# Mutating a nanobody against nicotinate-nucleotide adenylyltransferase

The surface this nanobody covers on its target, nicotinate-nucleotide adenylyltransferase from Flavobacteriaceae, is mostly beta strand, with aromatic and aliphatic side chains lying among charged ones.

Target sequence: MVAFVVQLYAQDPIQLPEITVVAKNYKYLNQTDSKDATLPVKLLQQKVANYDVKSQDFYSENYDYYTVSFYIPEGKVFAEYDSEGNIIRTIERYKDIALPKEITSAILKRFPKWTITKDIYLIRYNEKDGSKMKYKIALENGMERLKVKLDGAGNFL

Starting nanobody: EVQLVESGGGLVQPGGSLRLSCAASGVTFSDYIMGWFRQAPGKGREFVATHLKIFGEGRTNYADSVKGRFTISRDNAGNSVYLQMNSLRAEDTAVYYCLFSVPVDADLGPPNNYWGQGTQVTVSS

Here is the predicted structure of the unmutated complex.
Amino acid sequence: MVAFVVQLYAQDPIQLPEITVVAKNYKYLNQTDSKDATLPVKLLQQKVANYDVKSQDFYSENYDYYTVSFYIPEGKVFAEYDSEGNIIRTIERYKDIALPKEITSAILKRFPKWTITKDIYLIRYNEKDGSKMKYKIALENGMERLKVKLDGAGNFL
Amino acid sequence: EVQLVESGGGLVQPGGSLRLSCAASGVTFSDYIMGWFRQAPGKGREFVATHLKIFGEGRTNYADSVKGRFTISRDNAGNSVYLQMNSLRAEDTAVYYCLFSVPVDADLGPPNNYWGQGTQVTVSS
Repeated sequence: MVAFVVQLYAQDPIQLPEITVVAKNYKYLNQTDSKDATLPVKLLQQKVANYDVKSQDFYSENYDYYTVSFYIPEGKVFAEYDSEGNIIRTIERYKDIALPKEITSAILKRFPKWTITKDIYLIRYNEKDGSKMKYKIALENGMERLKVKLDGAGNFL
Repeated sequence: EVQLVESGGGLVQPGGSLRLSCAASGVTFSDYIMGWFRQAPGKGREFVATHLKIFGEGRTNYADSVKGRFTISRDNAGNSVYLQMNSLRAEDTAVYYCLFSVPVDADLGPPNNYWGQGTQVTVSS
């Protein structure tokens, strides 16, 4: 096992310019970035995309992949990296963030007398299939309570 | 403190099957990794399979040497993982160790790992 890892390392092509480093995980950023995402979410996603697993003290050529967690007050990201530092998949969960206009409009149209009290934003990314987004929304109207789910496009689920 | 209880090892003929179990107690984390490593005599500990639980959902990973033959699964209600080992071969003979860990924290570094006592699997004709 160790010999195969060493052999792969020795055969790697020469390193490309700085643009190549950004491009390595640019697919993740393209797939998960939302135009309406708050700044803390965008900054966390950039930190995930730029994380250099190969530079870490725990890095070993013997491991095929690494699962790393990232935290902010608004939420958490779990990212799986291969031994070359490519993001294989991520799972992200944020609470009580600003919702996109498409989401708030869809909720207001269907539930005009209800108030949004909590939200959970979920993003799953896989390098093969891209991203899927989901919102879990808590609504209140007086003493009544309702929970709804929407996809990233604002369709109710 | 996390404690691991392993079971299911034993002696089996080539081509046979075994199911290993690992129950974790004292788990205070909602997101964690459980899995199996093995150690044959005179060799280092080798990755076999992991089950990563994140936000109530699971992801599995396997060593190439066991893909298609071994299946890791999780108890939906508990903190237990299972390793179904099919089409066993002599080279699968080893002590199998259960692992409990959590994902590496990008800022704080790797967590402590918890290991079971090991359970012997012997594949012999």

The binder's CDR3 loop makes backbone hydrogen bonds with target Thr67 and Ser69, while CDR2 covers target Phe78 and Ile91. Numbering is sequential along each chain, with no antibody scheme.

Every structure and binding effect here is computed, not measured. Each mutant is built on and compared with the template, the best design so far.

## Val104Ile and Asp105His

In CDR3, Val104 touches target Phe58 and Val68, and Asp105 rests against target Tyr71. What do isoleucine and histidine do here?

Result: The pair is predicted to be helpful and joins the template. The pose shifts, the old contacts persist, and Ile104 also reaches target Tyr66. Extra hydrophobic contact may contribute, as may histidine's ring beside Tyr71, but the effects cannot be separated.

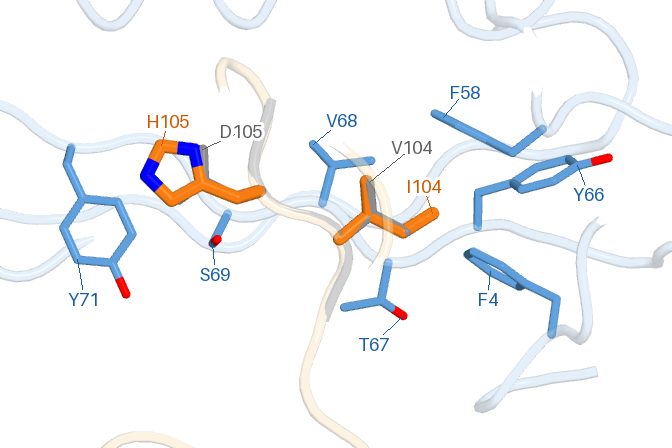
Val104Ile and Asp105His, with old side chains gray, new ones orange, and target residues including Phe58, Tyr66 and Tyr71 blue. In every panel, a dashed line is a polar contact in that particular model; the description keeps to bonds found in a majority of the models.

## Ile54Met and Glu57Tyr

In CDR2, Ile54 lies against target Phe78 and Ile91, while Glu57 forms a salt bridge with target Arg124. How do methionine and tyrosine compare?

Result: By the model, binding is about as likely as before, so the template stays. In a shifted pose, Met54 keeps the same partners and Tyr57 leans on target Ile91 and Arg124. New packing may offset the lost charge pair.

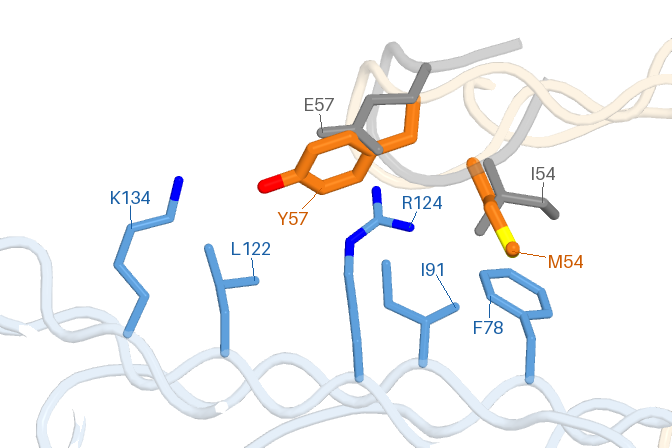
Ile54Met and Glu57Tyr with target Phe78, Ile91 and Arg124.

## Glu57Gln

Glutamine keeps the shape of binder Glu57 without the charge that pairs with target Arg124. Does that charge matter?

Result: The mutation is predicted to be harmless, but brings no gain and is not kept. The pose shifts and Gln57 hydrogen-bonds to Arg124, suggesting that a neutral contact is enough here.

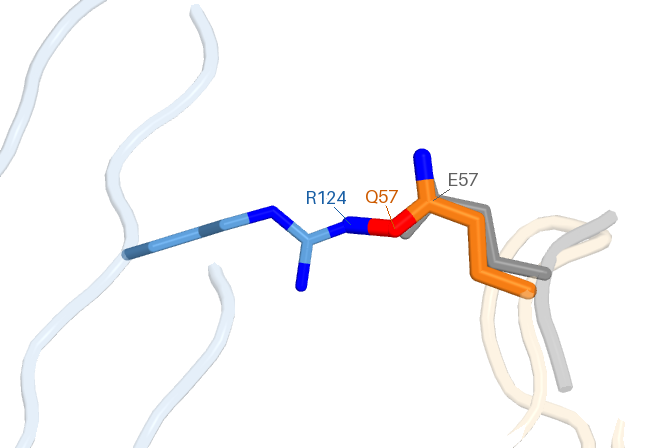
Glu57Gln with target Arg124.

## Arg59Tyr

Arg59 in CDR2 forms a salt bridge with target Glu80 and touches target Arg89, another positive residue. What happens with tyrosine in its place?

Result: This mutant is more likely to bind, by the model, and becomes the template. Tyr59 rests on target Arg89 and Ile91. Binder Ile33, Phe37 and Phe47 gain contacts with target Thr67, Tyr63 and Asp64 respectively, while binder Ala106 loses target Tyr51. Relief from charge repulsion, along with the ring's packing, probably outweighs the lost salt bridge.

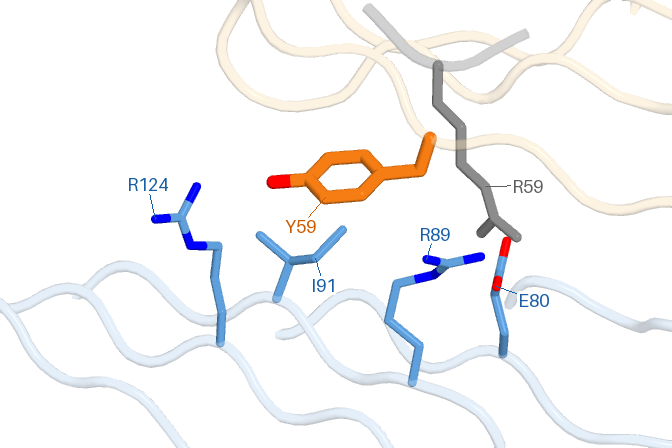
Arg59Tyr with target Glu80, Arg89 and Ile91.

## Phe55Glu

The ring of Phe55 in CDR2 contacts target Lys76, Phe78, Ile91 and Arg93. How does glutamate fare in this partly positive, partly hydrophobic patch?

Result: The change is predicted to be harmful and is dropped. Glu55 forms a salt bridge with Lys76 but loses the other partners. The pose shifts, and binder Phe37, Phe47 and Leu52 lose contacts, though Ile104 picks up target Tyr66. The charge pair apparently does not repay the lost packing.

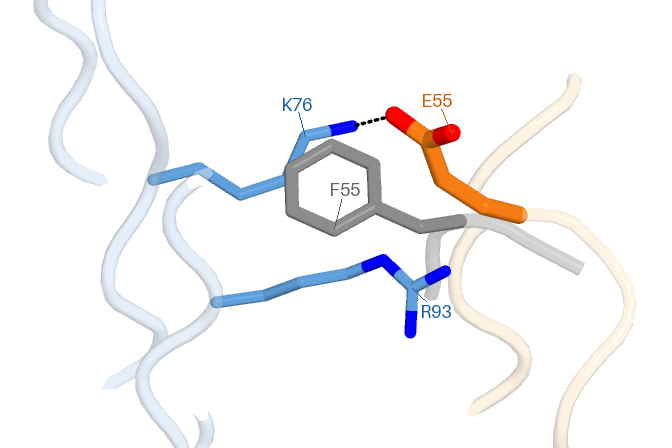
Phe55Glu with target Lys76 and Arg93, the old binder overlaid on the new pose.

## Leu52Phe and His105Val

Leu52 in CDR2 touches target Thr67, and His105 in CDR3 meets target Tyr71. What if the first gains a ring and the second gives one up?

Result: Binding becomes far less likely, by the model, and the template stands. The mutant cannot be placed reliably, so there are no contacts to explain the drop or assign it to either mutation.

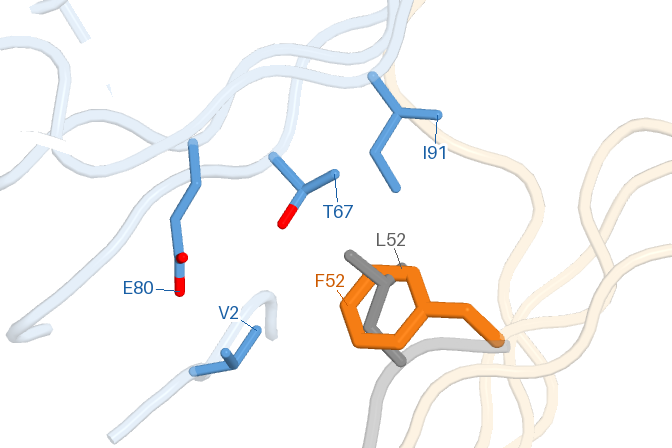
Leu52Phe with target Thr67, Glu80 and Ile91.

## Ala106Ile and Asp107Tyr

Binder Ala106 touches target Phe70 and pairs its backbone with target Ser69, while binder Asp107 forms a salt bridge with target Lys47. What do larger side chains do at both positions?

Result: Together they are predicted to be very harmful, and neither is kept. No dependable pose emerges. Crowding beside the strand and loss of the salt bridge are both possible causes.

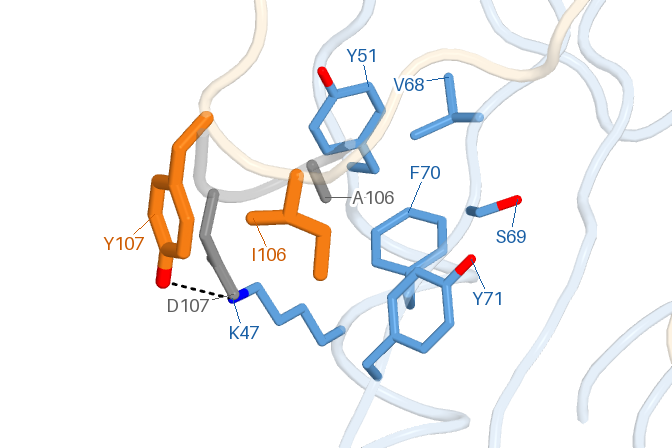
Ala106Ile and Asp107Tyr with target Lys47, Tyr51, Ser69 and Phe70.

## Ile33Met and Tyr59Leu

Ile33 in CDR1 contacts target Thr67, and binder Tyr59 covers target Arg89 and Ile91. Do methionine and leucine suit these spots?

Result: The mutant is less likely to bind, by the model, and is set aside. Leu59 keeps tyrosine's partners, but Met33 only grazes target Tyr65 and Thr67. Binder Phe37 and Leu52 lose contacts as the pose moves. Either a looser fit at 33 or the missing ring at 59 could be responsible.

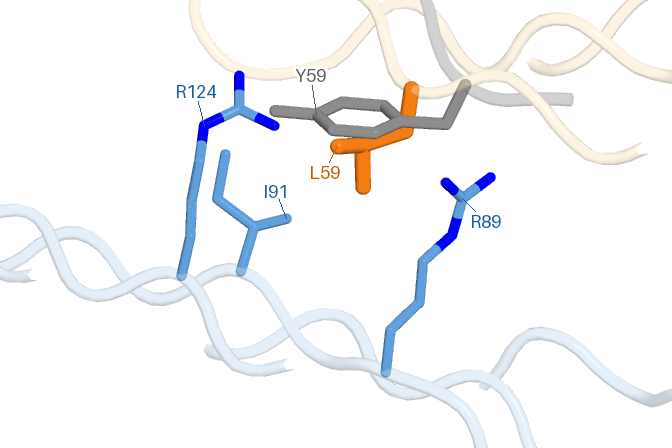
Tyr59Leu with target Arg89, Ile91 and Arg124.

## Ile33Glu and Phe55Trp

Binder Ile33 sits against target Thr67, and binder Phe55 against target Lys76, Phe78, Ile91 and Arg93. What comes of an acid at 33 and a larger ring at 55?

Result: The prediction is a very harmful effect, leaving the template unchanged. In a shifted pose, Glu33 hydrogen-bonds to target Tyr65 and Thr67 but lies near the negative target Glu80. Trp55 trades target Phe78 for Glu92, and binder Asn61 loses hydrogen bonds to target Glu80 and Arg89. Repulsion between the acids is plausible, though tryptophan may share the blame.

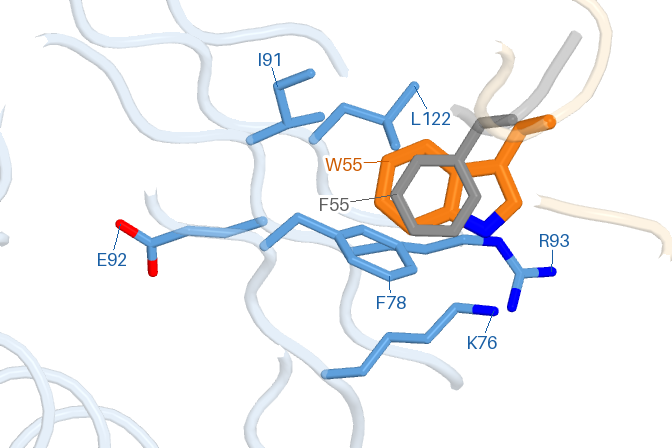
Phe55Trp with target Lys76, Phe78, Ile91, Glu92 and Arg93.

## Pro103His and Ile104Pro

Binder Pro103 touches target Thr67 and Phe78. Its neighbour Ile104 contacts target Phe58 and Val68 and makes backbone hydrogen bonds with Thr67 and Ser69. What if histidine takes position 103 and proline takes 104?

Result: By the model, this mutant is far less likely to bind, and it is discarded. Its pose is uncertain. Proline has no backbone amide hydrogen and could disrupt the strand pairing, but the histidine may also matter.

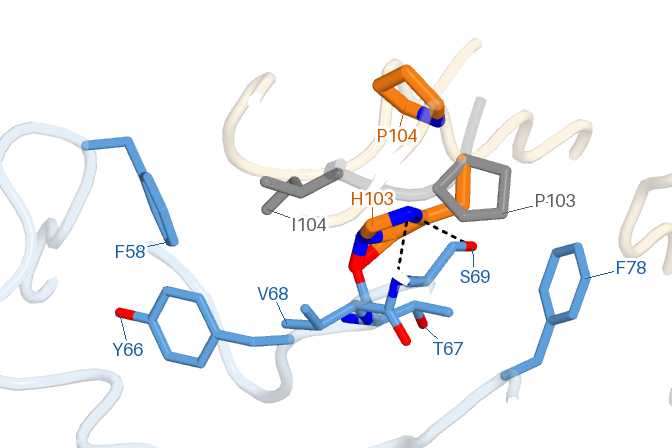
Pro103His and Ile104Pro with target Phe58, Thr67, Ser69 and Phe78.

## Asp107His

Binder Asp107 pairs with Lys47 on a target helix. Can histidine stand in for it?

Result: This single mutation is predicted to be very harmful, so aspartate stays. There is no trustworthy pose to inspect, but histidine is bulkier and lacks the negative charge, which suggests that the salt bridge is important.

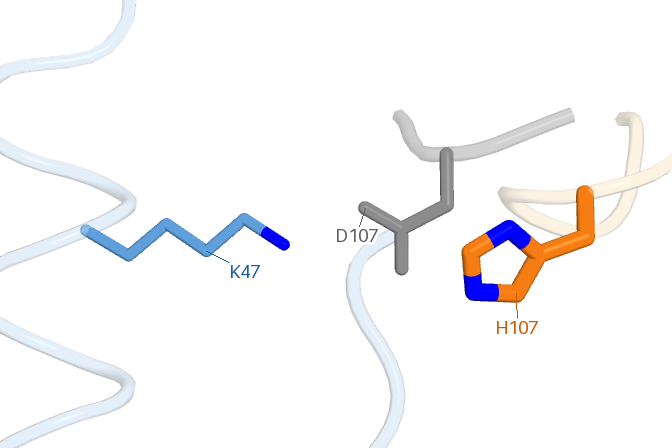
Asp107His with target Lys47, the mutant overlaid on the template's pose.

## Phe55Gln and Tyr59Trp

In CDR2, Phe55 touches target Lys76, Phe78, Ile91 and Arg93, and Tyr59 touches target Arg89 and Ile91. How does a neutral amide at 55 combine with a larger ring at 59?

Result: The mutant is far more likely to bind, by the model, and becomes the template. Gln55 hydrogen-bonds to Lys76 and Arg93, while Trp59 spreads across target Phe78, Ala79, Glu80, Arg89, Thr90 and Ile91. As the pose shifts, binder Glu57 reaches target Ile91 and binder Ala106 regains target Tyr51, while binder Phe37, Phe47 and Leu52 lose contacts. The broad indole seems to suit these strands, and the amide the basic residues, but neither can be credited alone.

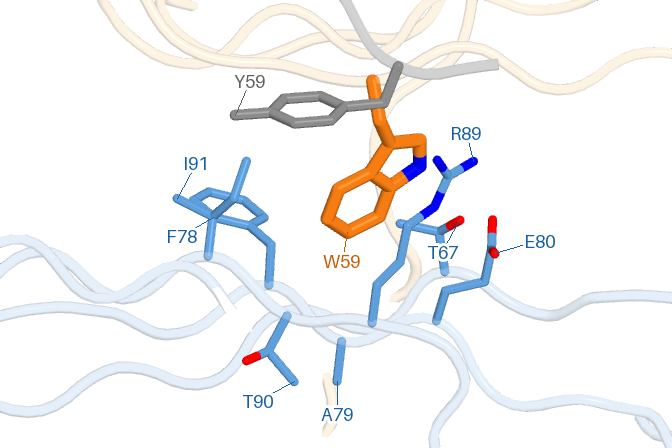
Tyr59Trp with target Phe78, Ala79, Glu80, Arg89, Thr90 and Ile91.

## His105Thr

Binder His105 rests against target Tyr71. What does a smaller side chain with a hydroxyl do there?

Result: Threonine is predicted to be very harmful and is not adopted. It still touches Tyr71 and adds a hydrogen bond to target Ser69, while binder Glu57 gains packing against target Arg124. These contacts do not explain the decline.

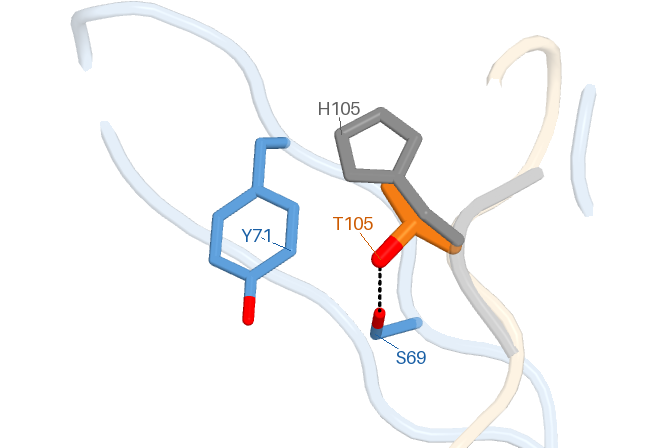
His105Thr with target Ser69 and Tyr71.

## Ala106Gly

Binder Ala106 nestles against target Tyr51 and Phe70, its backbone paired with target Ser69. What happens without its methyl group?

Result: Binding is far less likely, by the model, so alanine remains. The pose shifts, and Gly106 makes a backbone hydrogen bond to Tyr51 in place of the old contacts. Binder Trp59 also loses target Ala79. Lost packing and a more flexible backbone probably unsettle the loop.

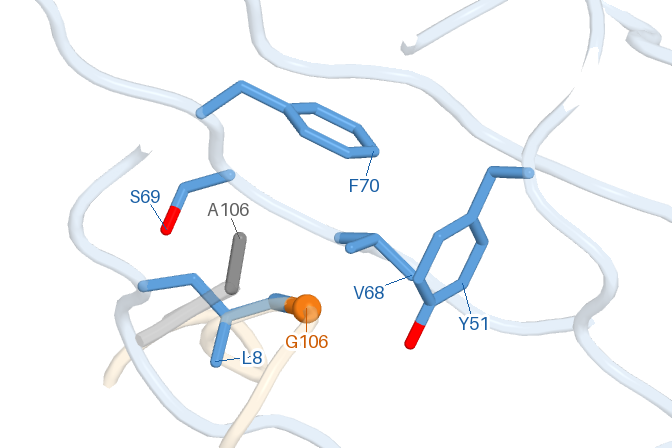
Ala106Gly with target Tyr51, Ser69 and Phe70.

## Ile33Leu and Ile104Tyr

Binder Ile33 now only brushes target Thr67, while binder Ile104 fits against target Phe58 and Val68 and pairs with the strand. How do leucine and tyrosine fare?

Result: The combination is predicted to be very harmful, and the template holds. No reliable placement is found. Tyrosine may be too large for the space at 104, although the leucine's part is unknown.

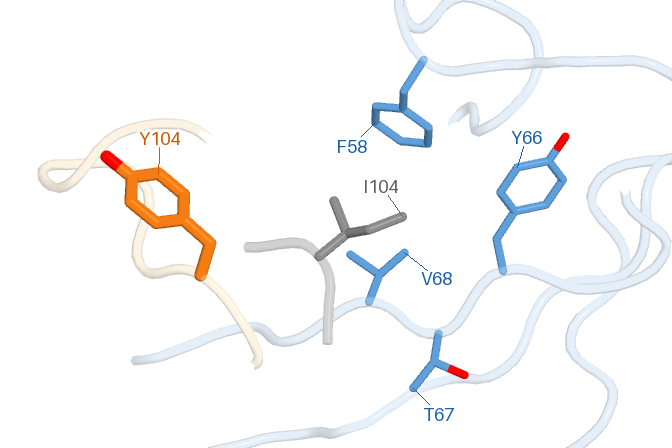
Ile104Tyr with target Phe58, Tyr66 and Val68, the mutant overlaid on the template's pose.

## The resulting design

The best design carries Phe55Gln, Arg59Trp (by way of tyrosine), Val104Ile and Asp105His. By the model, it is far more likely to bind than the starting nanobody, and its interface is predicted with confidence.

Final sequence: EVQLVESGGGLVQPGGSLRLSCAASGVTFSDYIMGWFRQAPGKGREFVATHLKIQGEGWTNYADSVKGRFTISRDNAGNSVYLQMNSLRAEDTAVYYCLFSVPIHADLGPPNNYWGQGTQVTVSS

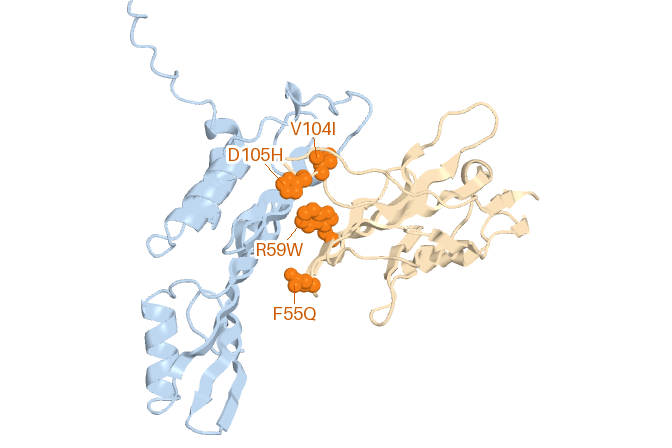
The whole final complex, with the target pale blue, the binder pale orange and side chains that differ from the start as orange spheres.

## What this target wants from a binder

The predictions favor a CDR3 whose backbone pairs with target Thr67 and Ser69. Along it, they favor a branched aliphatic residue at 104 against target Phe58 and Val68, histidine at 105 beside target Tyr71, alanine at 106 against target Tyr51 and Phe70, and aspartate at 107 facing target Lys47. His105Thr, Ala106Gly and Asp107His are each predicted to be very harmful on their own.

In CDR2, they favor a broad aromatic ring at 59, over target Arg89 and Ile91, rather than a positive charge. The best combination pairs tryptophan there with glutamine at 55, a neutral hydrogen-bonding partner for target Lys76 and Arg93. Glutamate at 55 is disfavored despite its salt bridge, while position 57 tolerates losing its charge.

Evidence from paired mutations is less certain, but it argues against an acid at binder position 33 near target Glu80, and against proline at 104 or much added bulk at 104 or 106, where the loop meets the target's strand.